Designing a minibinder for an actinomycete polyketide cyclase

The target is a polyketide cyclase from Actinomycetes.

Target sequence: MIEVTRTAKAAPERVWALLSDIEKWPALLPTFNQITRLDGTGPIGIGTKFDVRQPGLPKAVYQITDWEPGKLFTWQSQAPGVVTTASHRVEPTADGTRIVLTLDWTGPLARISTLLLGRKARRYVSSEAEHIAQAAEDGEGTD

Starting binder sequence: SDLRERKRRKVEAIKEELALFQLEIYKEAGKRNGVSAETAFIEGLLNPEERRIVKRAVAKAAARIREVLNA

This is the structural model for those sequences.
Amino acid sequence: MIEVTRTAKAAPERVWALLSDIEKWPALLPTFNQITRLDGTGPIGIGTKFDVRQPGLPKAVYQITDWEPGKLFTWQSQAPGVVTTASHRVEPTADGTRIVLTLDWTGPLARISTLLLGRKARRYVSSEAEHIAQAAEDGEGTD
Amino acid sequence: SDLRERKRRKVEAIKEELALFQLEIYKEAGKRNGVSAETAFIEGLLNPEERRIVKRAVAKAAARIREVLNA
């Protein structure tokens, strides 16, 4: 299990707006090359699917499994013998927001993914948390 | 219980052994292709013989796990 925590001096609502705008991630996060929504238009919710392309990782389809606006979303990707689960949590603090990102591989073949991809995945999740926090903080001073 | 914990440890050991075996196969595939084991894994660069070897190892590990859980 990878868990990364990053604080931001920005309102939780602004952090959530950036984090939950998943199709904009490739423009914001260097760890994403392309994200394409697969199931048309409408509000994102449980069951929404995305085709996700990241540098140096296998292509994947992620499906929303938990959607709590302003607080948390979780999505999963299925591969033979391995489920990838990633959670994205926003928590208010006295001075702004705490961002909590997790990633976990489960299933009978999860260990080879951990052995071969674990360091890269931790680096990517850390970069995602940092870029979201920085983008949120940058926006606080413009209005 | 102690029995459930011993079975859990045995199952985890079998999974670890399988993962280390797979790692060696991907290292060899990487060498053959001039890339890392990581890249060989991401891009699926096992040849047909290596794929059969991994498939058999996975099936054997699954059978061993079932035996441990049914003991």

All structures and outcomes described here come from computation, and none reflects a measured affinity.

The first variant combines L20M and I42M, and it underperforms the starting binder in silico. On binder helix 1, residue 20 only grazes the target's Leu115 as either leucine or methionine. On helix 2, Met42 keeps the contacts that Ile42 makes with target Pro58 and Leu117 and also reaches Leu57. The longer, more flexible side chain may fit this loop less well despite the added contact, but the two substitutions cannot be separated. The starting binder remains the parent sequence, the best design so far and the basis for the next variant.

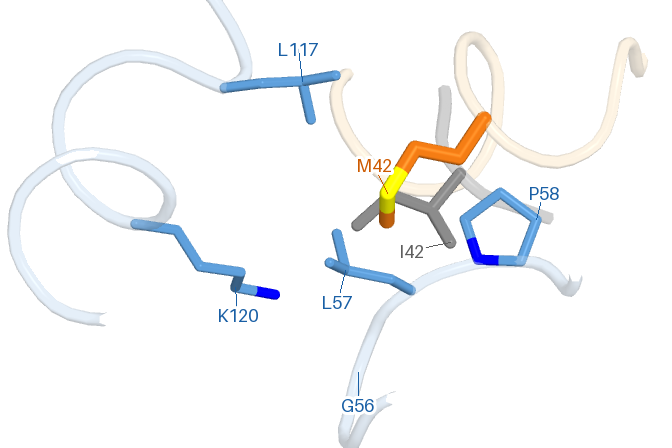
I42M beside target Gly56, Leu57, Pro58, Leu117 and Lys120, with the old side chain in gray, the new one in orange and target residues in blue. Each close-up shows one of several predicted models, with close polar atoms joined by dashes; the text goes by what most predictions agree on, which may be fewer bonds.

E16R with L23I, both on helix 1, is predicted to impair binding severely. In the parent, Glu16 lies against the target's Arg111 and forms a salt bridge with it, while Leu23 rests on target Leu116. The variant cannot be placed reliably on the target. Arginine at 16 would put like charges together, and isoleucine, which branches close to the backbone, may not fit where leucine does. Either could be responsible, and neither is kept.

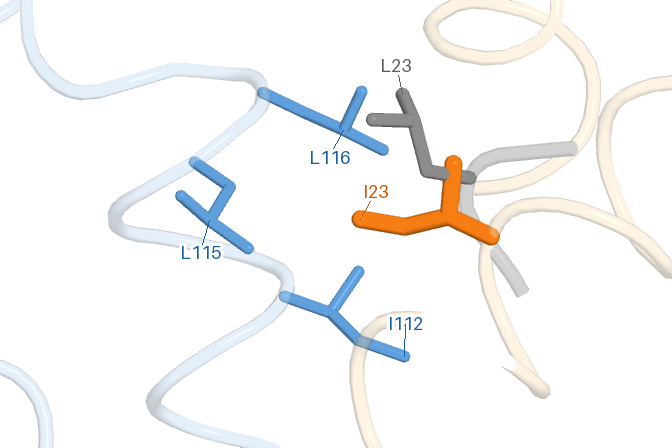
L23I with target Ile112, Leu115 and Leu116.

Pairing Q22T with A62Q is predicted to improve binding. Binder Gln22 touches the target's Ile112, whereas Thr22 touches both Ile112 and Leu109. On helix 3, Ala62 has no lasting contact, but Gln62 reaches target Pro108. The binder also shifts: its Lys15 meets Pro108 and its Leu18 meets Pro108 and Leu109, while Glu38 leaves target Leu117 and Phe41 leaves target Ser113. Fuller coverage of the nonpolar Pro108 and Leu109 loop plausibly explains the gain, although neither substitution can claim it alone. Both enter the parent sequence.

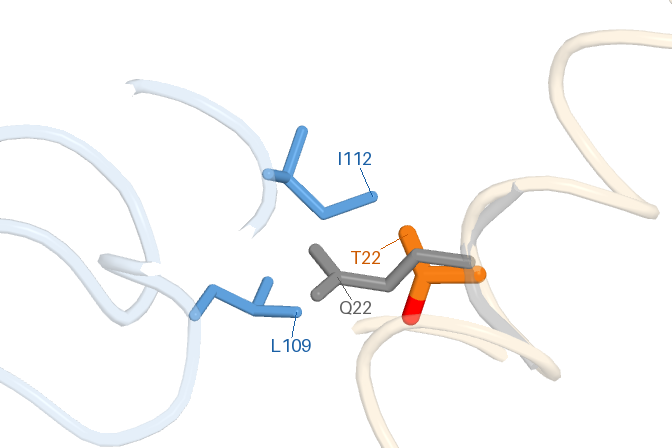
Q22T near target Leu109 and Ile112, with the old binder superimposed on the new pose.

With E12K and L23S, predicted affinity falls sharply. Binder Glu12 forms a salt bridge with the target's Arg111 in the parent, and Leu23 now only brushes target Ile112. No dependable model of the variant complex emerges. Lysine could repel Arg111, while serine removes a hydrophobic side chain and is less favorable in a helix. The parent sequence is unchanged.

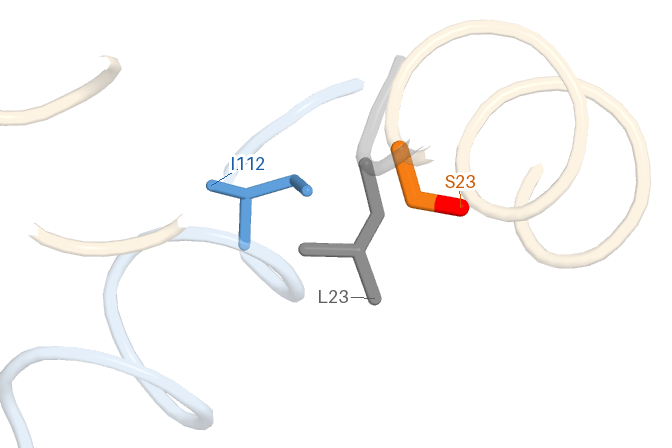
L23S near target Ile112, with the variant superimposed on the earlier design's pose.

The helix 3 substitutions Q62V and I65S leave predicted binding about the same. Val62 sits against the target's Pro108 as Gln62 does, and residue 65 has no consistent target contact in either form. Binder Val58 gains a contact with Pro108 as Lys15 loses one. The proline thus stays covered, which suggests that the glutamine's amide is not essential. Neither substitution is carried forward.

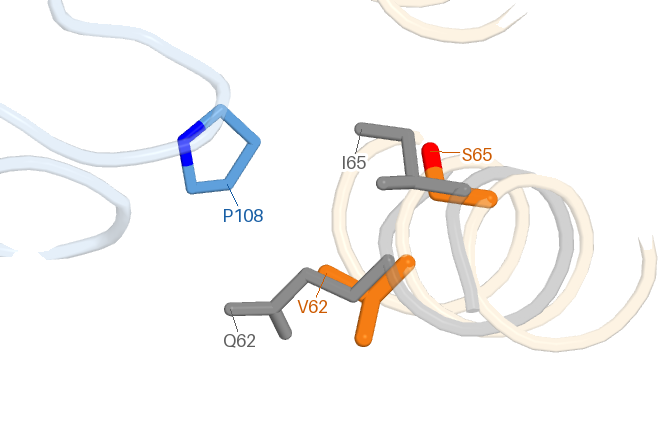
Q62V and I65S with target Pro108.

L18A together with E38V is predicted to destabilize the complex greatly. In the parent, Leu18 on helix 1 covers the target's Pro108 and Leu109, and Glu38 on helix 2 forms a salt bridge with target Lys120. The variant yields no trustworthy pose. Alanine is probably too short to cover the loop, and valine cannot pair with a lysine's charge, so either loss could matter. The parent keeps Leu18 and Glu38.

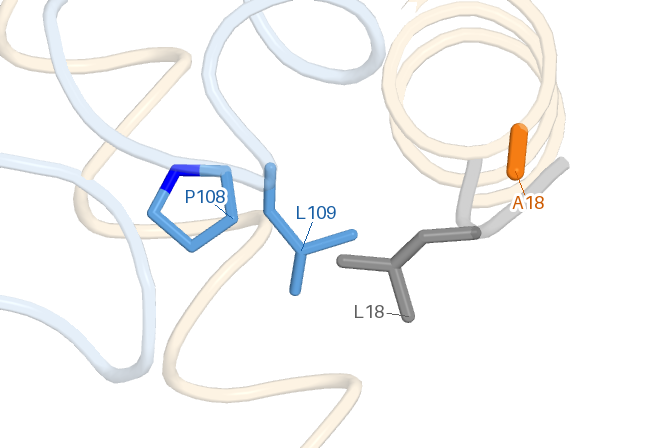
L18A near target Pro108 and Leu109, with the variant overlaid on the earlier design's pose.

I42V alone is predicted to boost binding. Binder Ile42 now touches the target's Gly56, Leu57, Pro58 and Leu117. Valine, one methyl group smaller, keeps the three loop contacts and gives up Leu117. Since the gain comes with a lost contact, a reasonable inference is that a compact side chain settles more comfortably against the loop, which also fits the earlier result with methionine. Val42 joins the parent sequence.

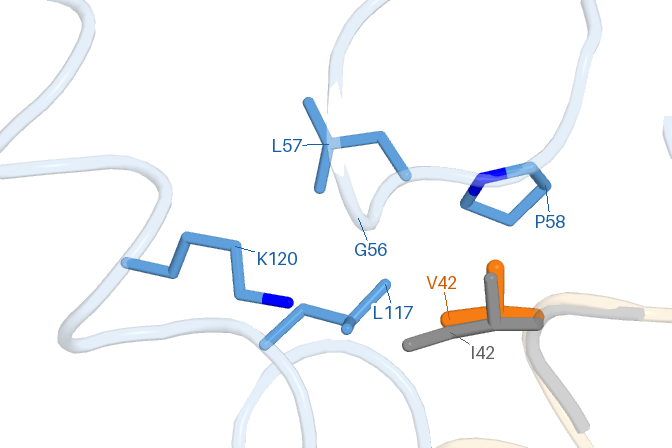
I42V among target Gly56, Leu57, Pro58, Leu117 and Lys120.

A variant carrying T22V and V42I underperforms the new parent in silico. Binder Val22 touches the same target residues as Thr22, namely Leu109 and Ile112, and Ile42 recovers its contact with target Leu117. Because V42I undoes a substitution that helps on its own, it is the likelier cause. Reaching Leu117 from this position appears to bring no net benefit, and the parent stands.

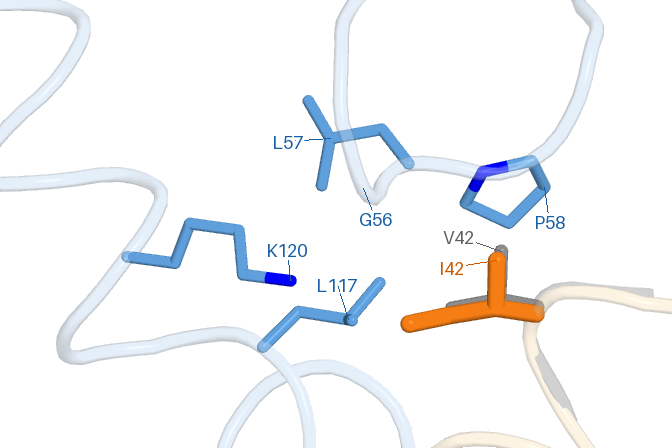
V42I among target Gly56, Leu57, Pro58, Leu117 and Lys120.

Predicted affinity hardly moves with E12D and E16D. In the current parent, Glu12 has no stable target contact and Glu16 only skims the target's Arg111. Both aspartates form salt bridges with that arginine, and Asp16 and binder Lys15 also lie against it. These extra interactions bring no clear gain, perhaps because exposed charges are already well satisfied by water. The glutamates stay.

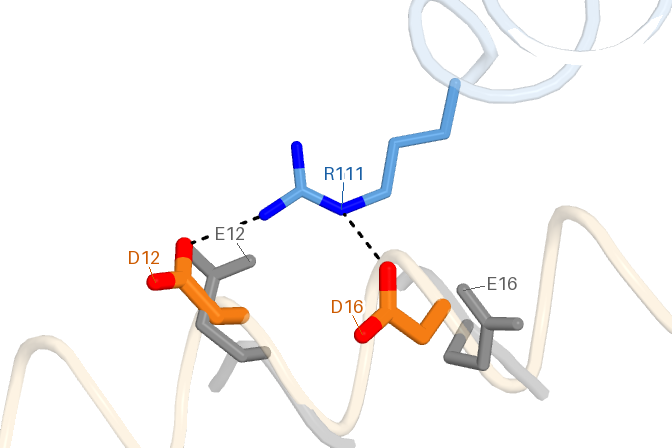
E16D and E12D with target Arg111.

E12V on its own also performs about as well as the parent in silico. Neither Glu12 nor Val12 holds a contact with the target. The acid at this binder position therefore seems dispensable in the current pose, even though it pairs with target Arg111 in earlier models. The substitution is not adopted.

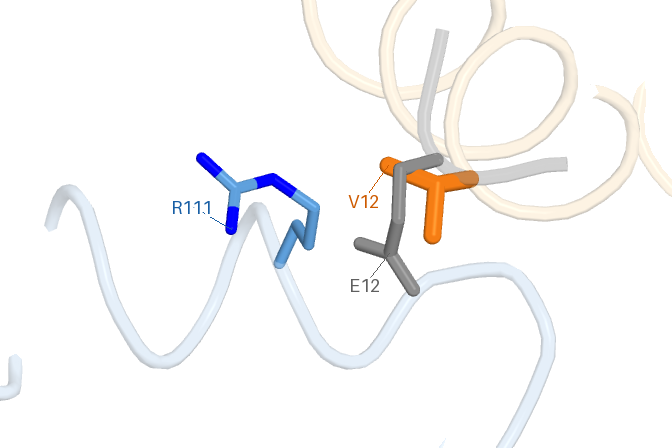
E12V near target Arg111.

Taken alone, T22V has no appreciable effect on predicted binding. Valine has nearly the shape of threonine, with a methyl in place of the hydroxyl, and both touch the target's Leu109 and Ile112. Shape seems to count for more than polarity here, and the result supports attributing the earlier decline to V42I. The parent keeps Thr22.

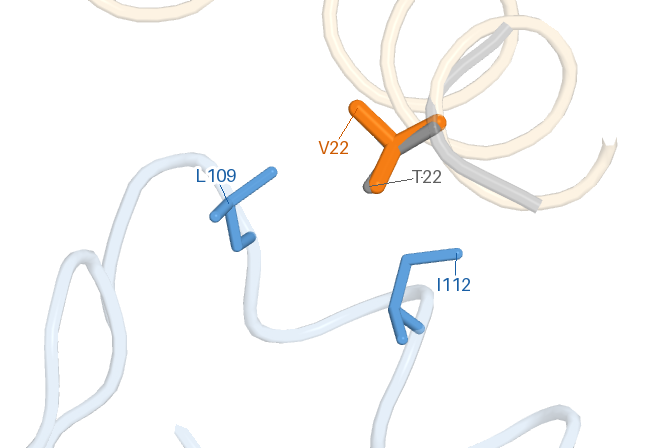
T22V against target Leu109 and Ile112.

K15E combined with Q62I leaves the predicted stability of the complex essentially unchanged. Binder Lys15 makes only marginal contact with the target's Arg111, and Glu15 makes equally faint contact with target Gly107 and Pro108, so reversing the charge creates no salt bridge. Ile62 takes over the contact with Pro108, again suggesting that several side chains can serve there. Neither substitution is retained.

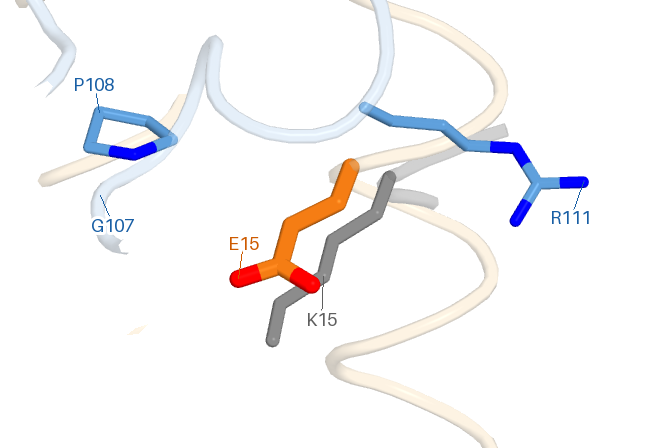
K15E near target Gly107, Pro108 and Arg111.

A19E plus L23I is predicted to diminish binding substantially. On helix 1, Ala19 rests against the target's Arg111, and Glu19 extends to Ile112 as well, bringing a charge next to a hydrophobic side chain. Leu23 contacts target Leu116, whereas Ile23 only just reaches Ile112. Elsewhere, binder Glu38 trades its salt bridge with Lys120 for contact with Leu116, Val42 loses target Pro58, and Val58 gains target Gly81. L23I has now appeared in two much poorer variants, which makes it suspect, though Glu19 may contribute. The parent sequence stays as it is.

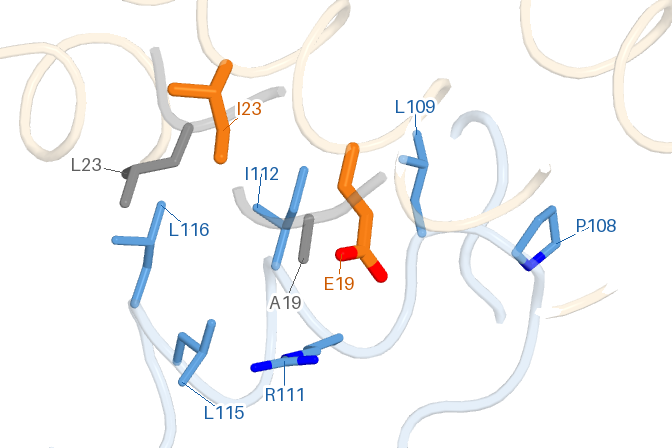
A19E and L23I with target Pro108, Leu109, Arg111, Ile112, Leu115 and Leu116.

The variant with A19L and T22V outperforms the parent in silico. Binder Leu19 contacts the target's Arg111 and Ile112, where alanine reaches only Arg111, and Val22 keeps Leu109 but leaves Ile112. Binder Leu23 moves from target Leu116 to Leu115, Phe41 gains target Pro58, and Val58 gains target Pro80. The contact of Val42 with Pro58 and the salt bridge from Glu38 to Lys120 are lost. As T22V alone makes little difference, A19L probably drives the gain, with leucine offering a nonpolar surface to Ile112 and the arginine's hydrocarbon stem. Both substitutions pass into the parent sequence.

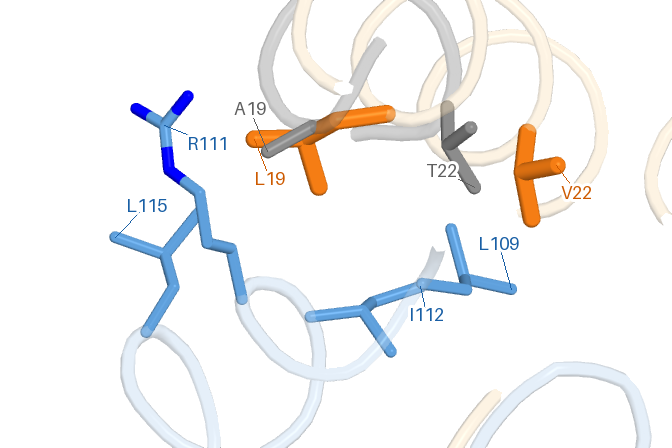
A19L and T22V with target Leu109, Arg111, Ile112 and Leu115.

The single substitution E16I is predicted to impair binding markedly. Binder Glu16 forms a salt bridge with the target's Arg111 in this parent, but Ile16 scarcely meets the arginine. Binder Glu12 picks up a salt bridge to it, evidently without compensating. The cause could be the lost charge or the arrival of a branched hydrophobic group at a polar site. Glu16 is retained.

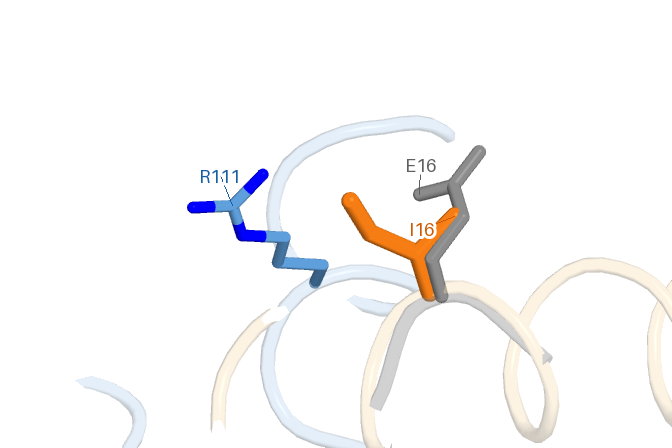
E16I beside target Arg111.

With E16Q, predicted affinity holds roughly steady. Gln16 loses the salt bridge and makes no persistent target contact, so lost charge alone does not account for the isoleucine result. Glutamate, glutamine and the earlier aspartate are all tolerated, suggesting that this position suits a polar side chain without a positive charge next to target Arg111. The parent sequence does not change.

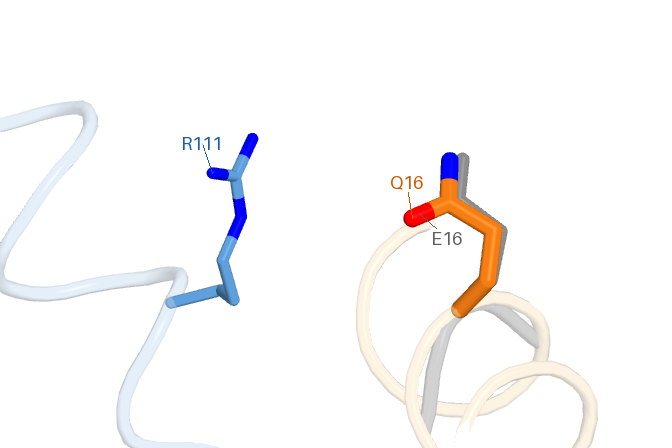
E16Q beside target Arg111.

K15P with L19I is predicted to destabilize the complex considerably. Binder Lys15 lies against the target's Pro108, which Pro15 hardly reaches. Ile19 keeps leucine's contacts with target Arg111 and Ile112 and adds Leu109. However, binder Leu23 loses target Leu115, Tyr26 loses Ile112, and Val58 loses Pro80. Proline lacks the backbone hydrogen needed for helical hydrogen bonding and may distort helix 1, though isoleucine's different branching could also disturb the fit. Both substitutions are dropped.

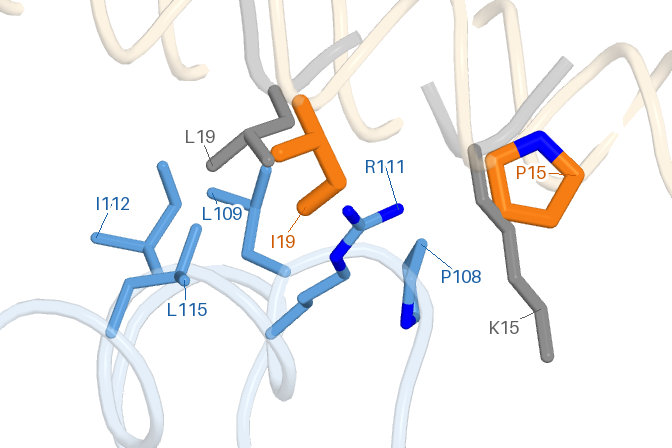
L19I and K15P with target Pro108, Leu109, Arg111, Ile112 and Leu115.

The best design overall is the parent carrying A19L, Q22V (by way of threonine), I42V and A62Q. It far outperforms the starting binder in silico, and its interface is modelled with confidence.

Final binder sequence: SDLRERKRRKVEAIKEELLLFVLEIYKEAGKRNGVSAETAFVEGLLNPEERRIVKRAVAKAQARIREVLNA

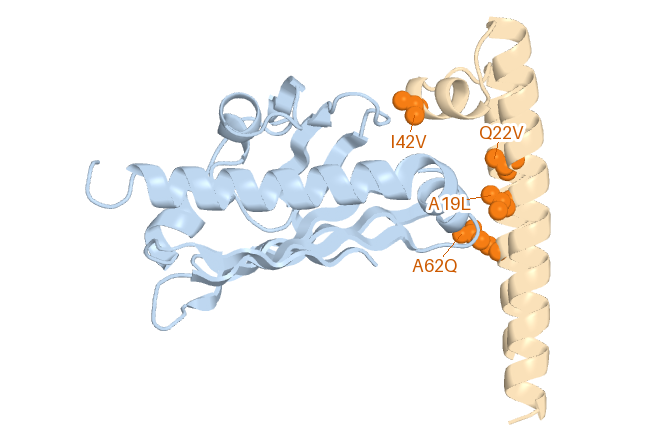
The final complex, with the target in pale blue, the binder in pale orange and side chains that differ from the start as orange spheres.

For this target, the predictions favor a largely hydrophobic binder face. On helix 1, Leu18 and Val22 cover the target's Pro108 and Leu109 loop, while Leu19, Leu23 and Tyr26 surround target Ile112. Leucine is the preferred residue among those tried at 18, 19 and 23, although none of these positions is varied alone, and position 22 accepts threonine or valine. On helix 2, the aromatic Phe41, which is never varied, spans target Pro58, Ile112, Leu116 and Leu117, and a compact valine suits position 42 beside target Gly56 and Leu57. On helix 3, Lys55 and Val58 meet target Pro80, and glutamine, valine or isoleucine at 62 can cover Pro108.

Near target Arg111, the predictions favor an acidic or neutral polar residue at binder position 16, but show no clear reward for extra salt bridges. They argue against isoleucine at 16 and against side chains larger than valine at 42. On the weaker evidence of paired substitutions, they also discourage positive charges at 12 and 16, proline at 15, glutamate or isoleucine at 19, replacing Leu18 or Leu23, and valine at 38.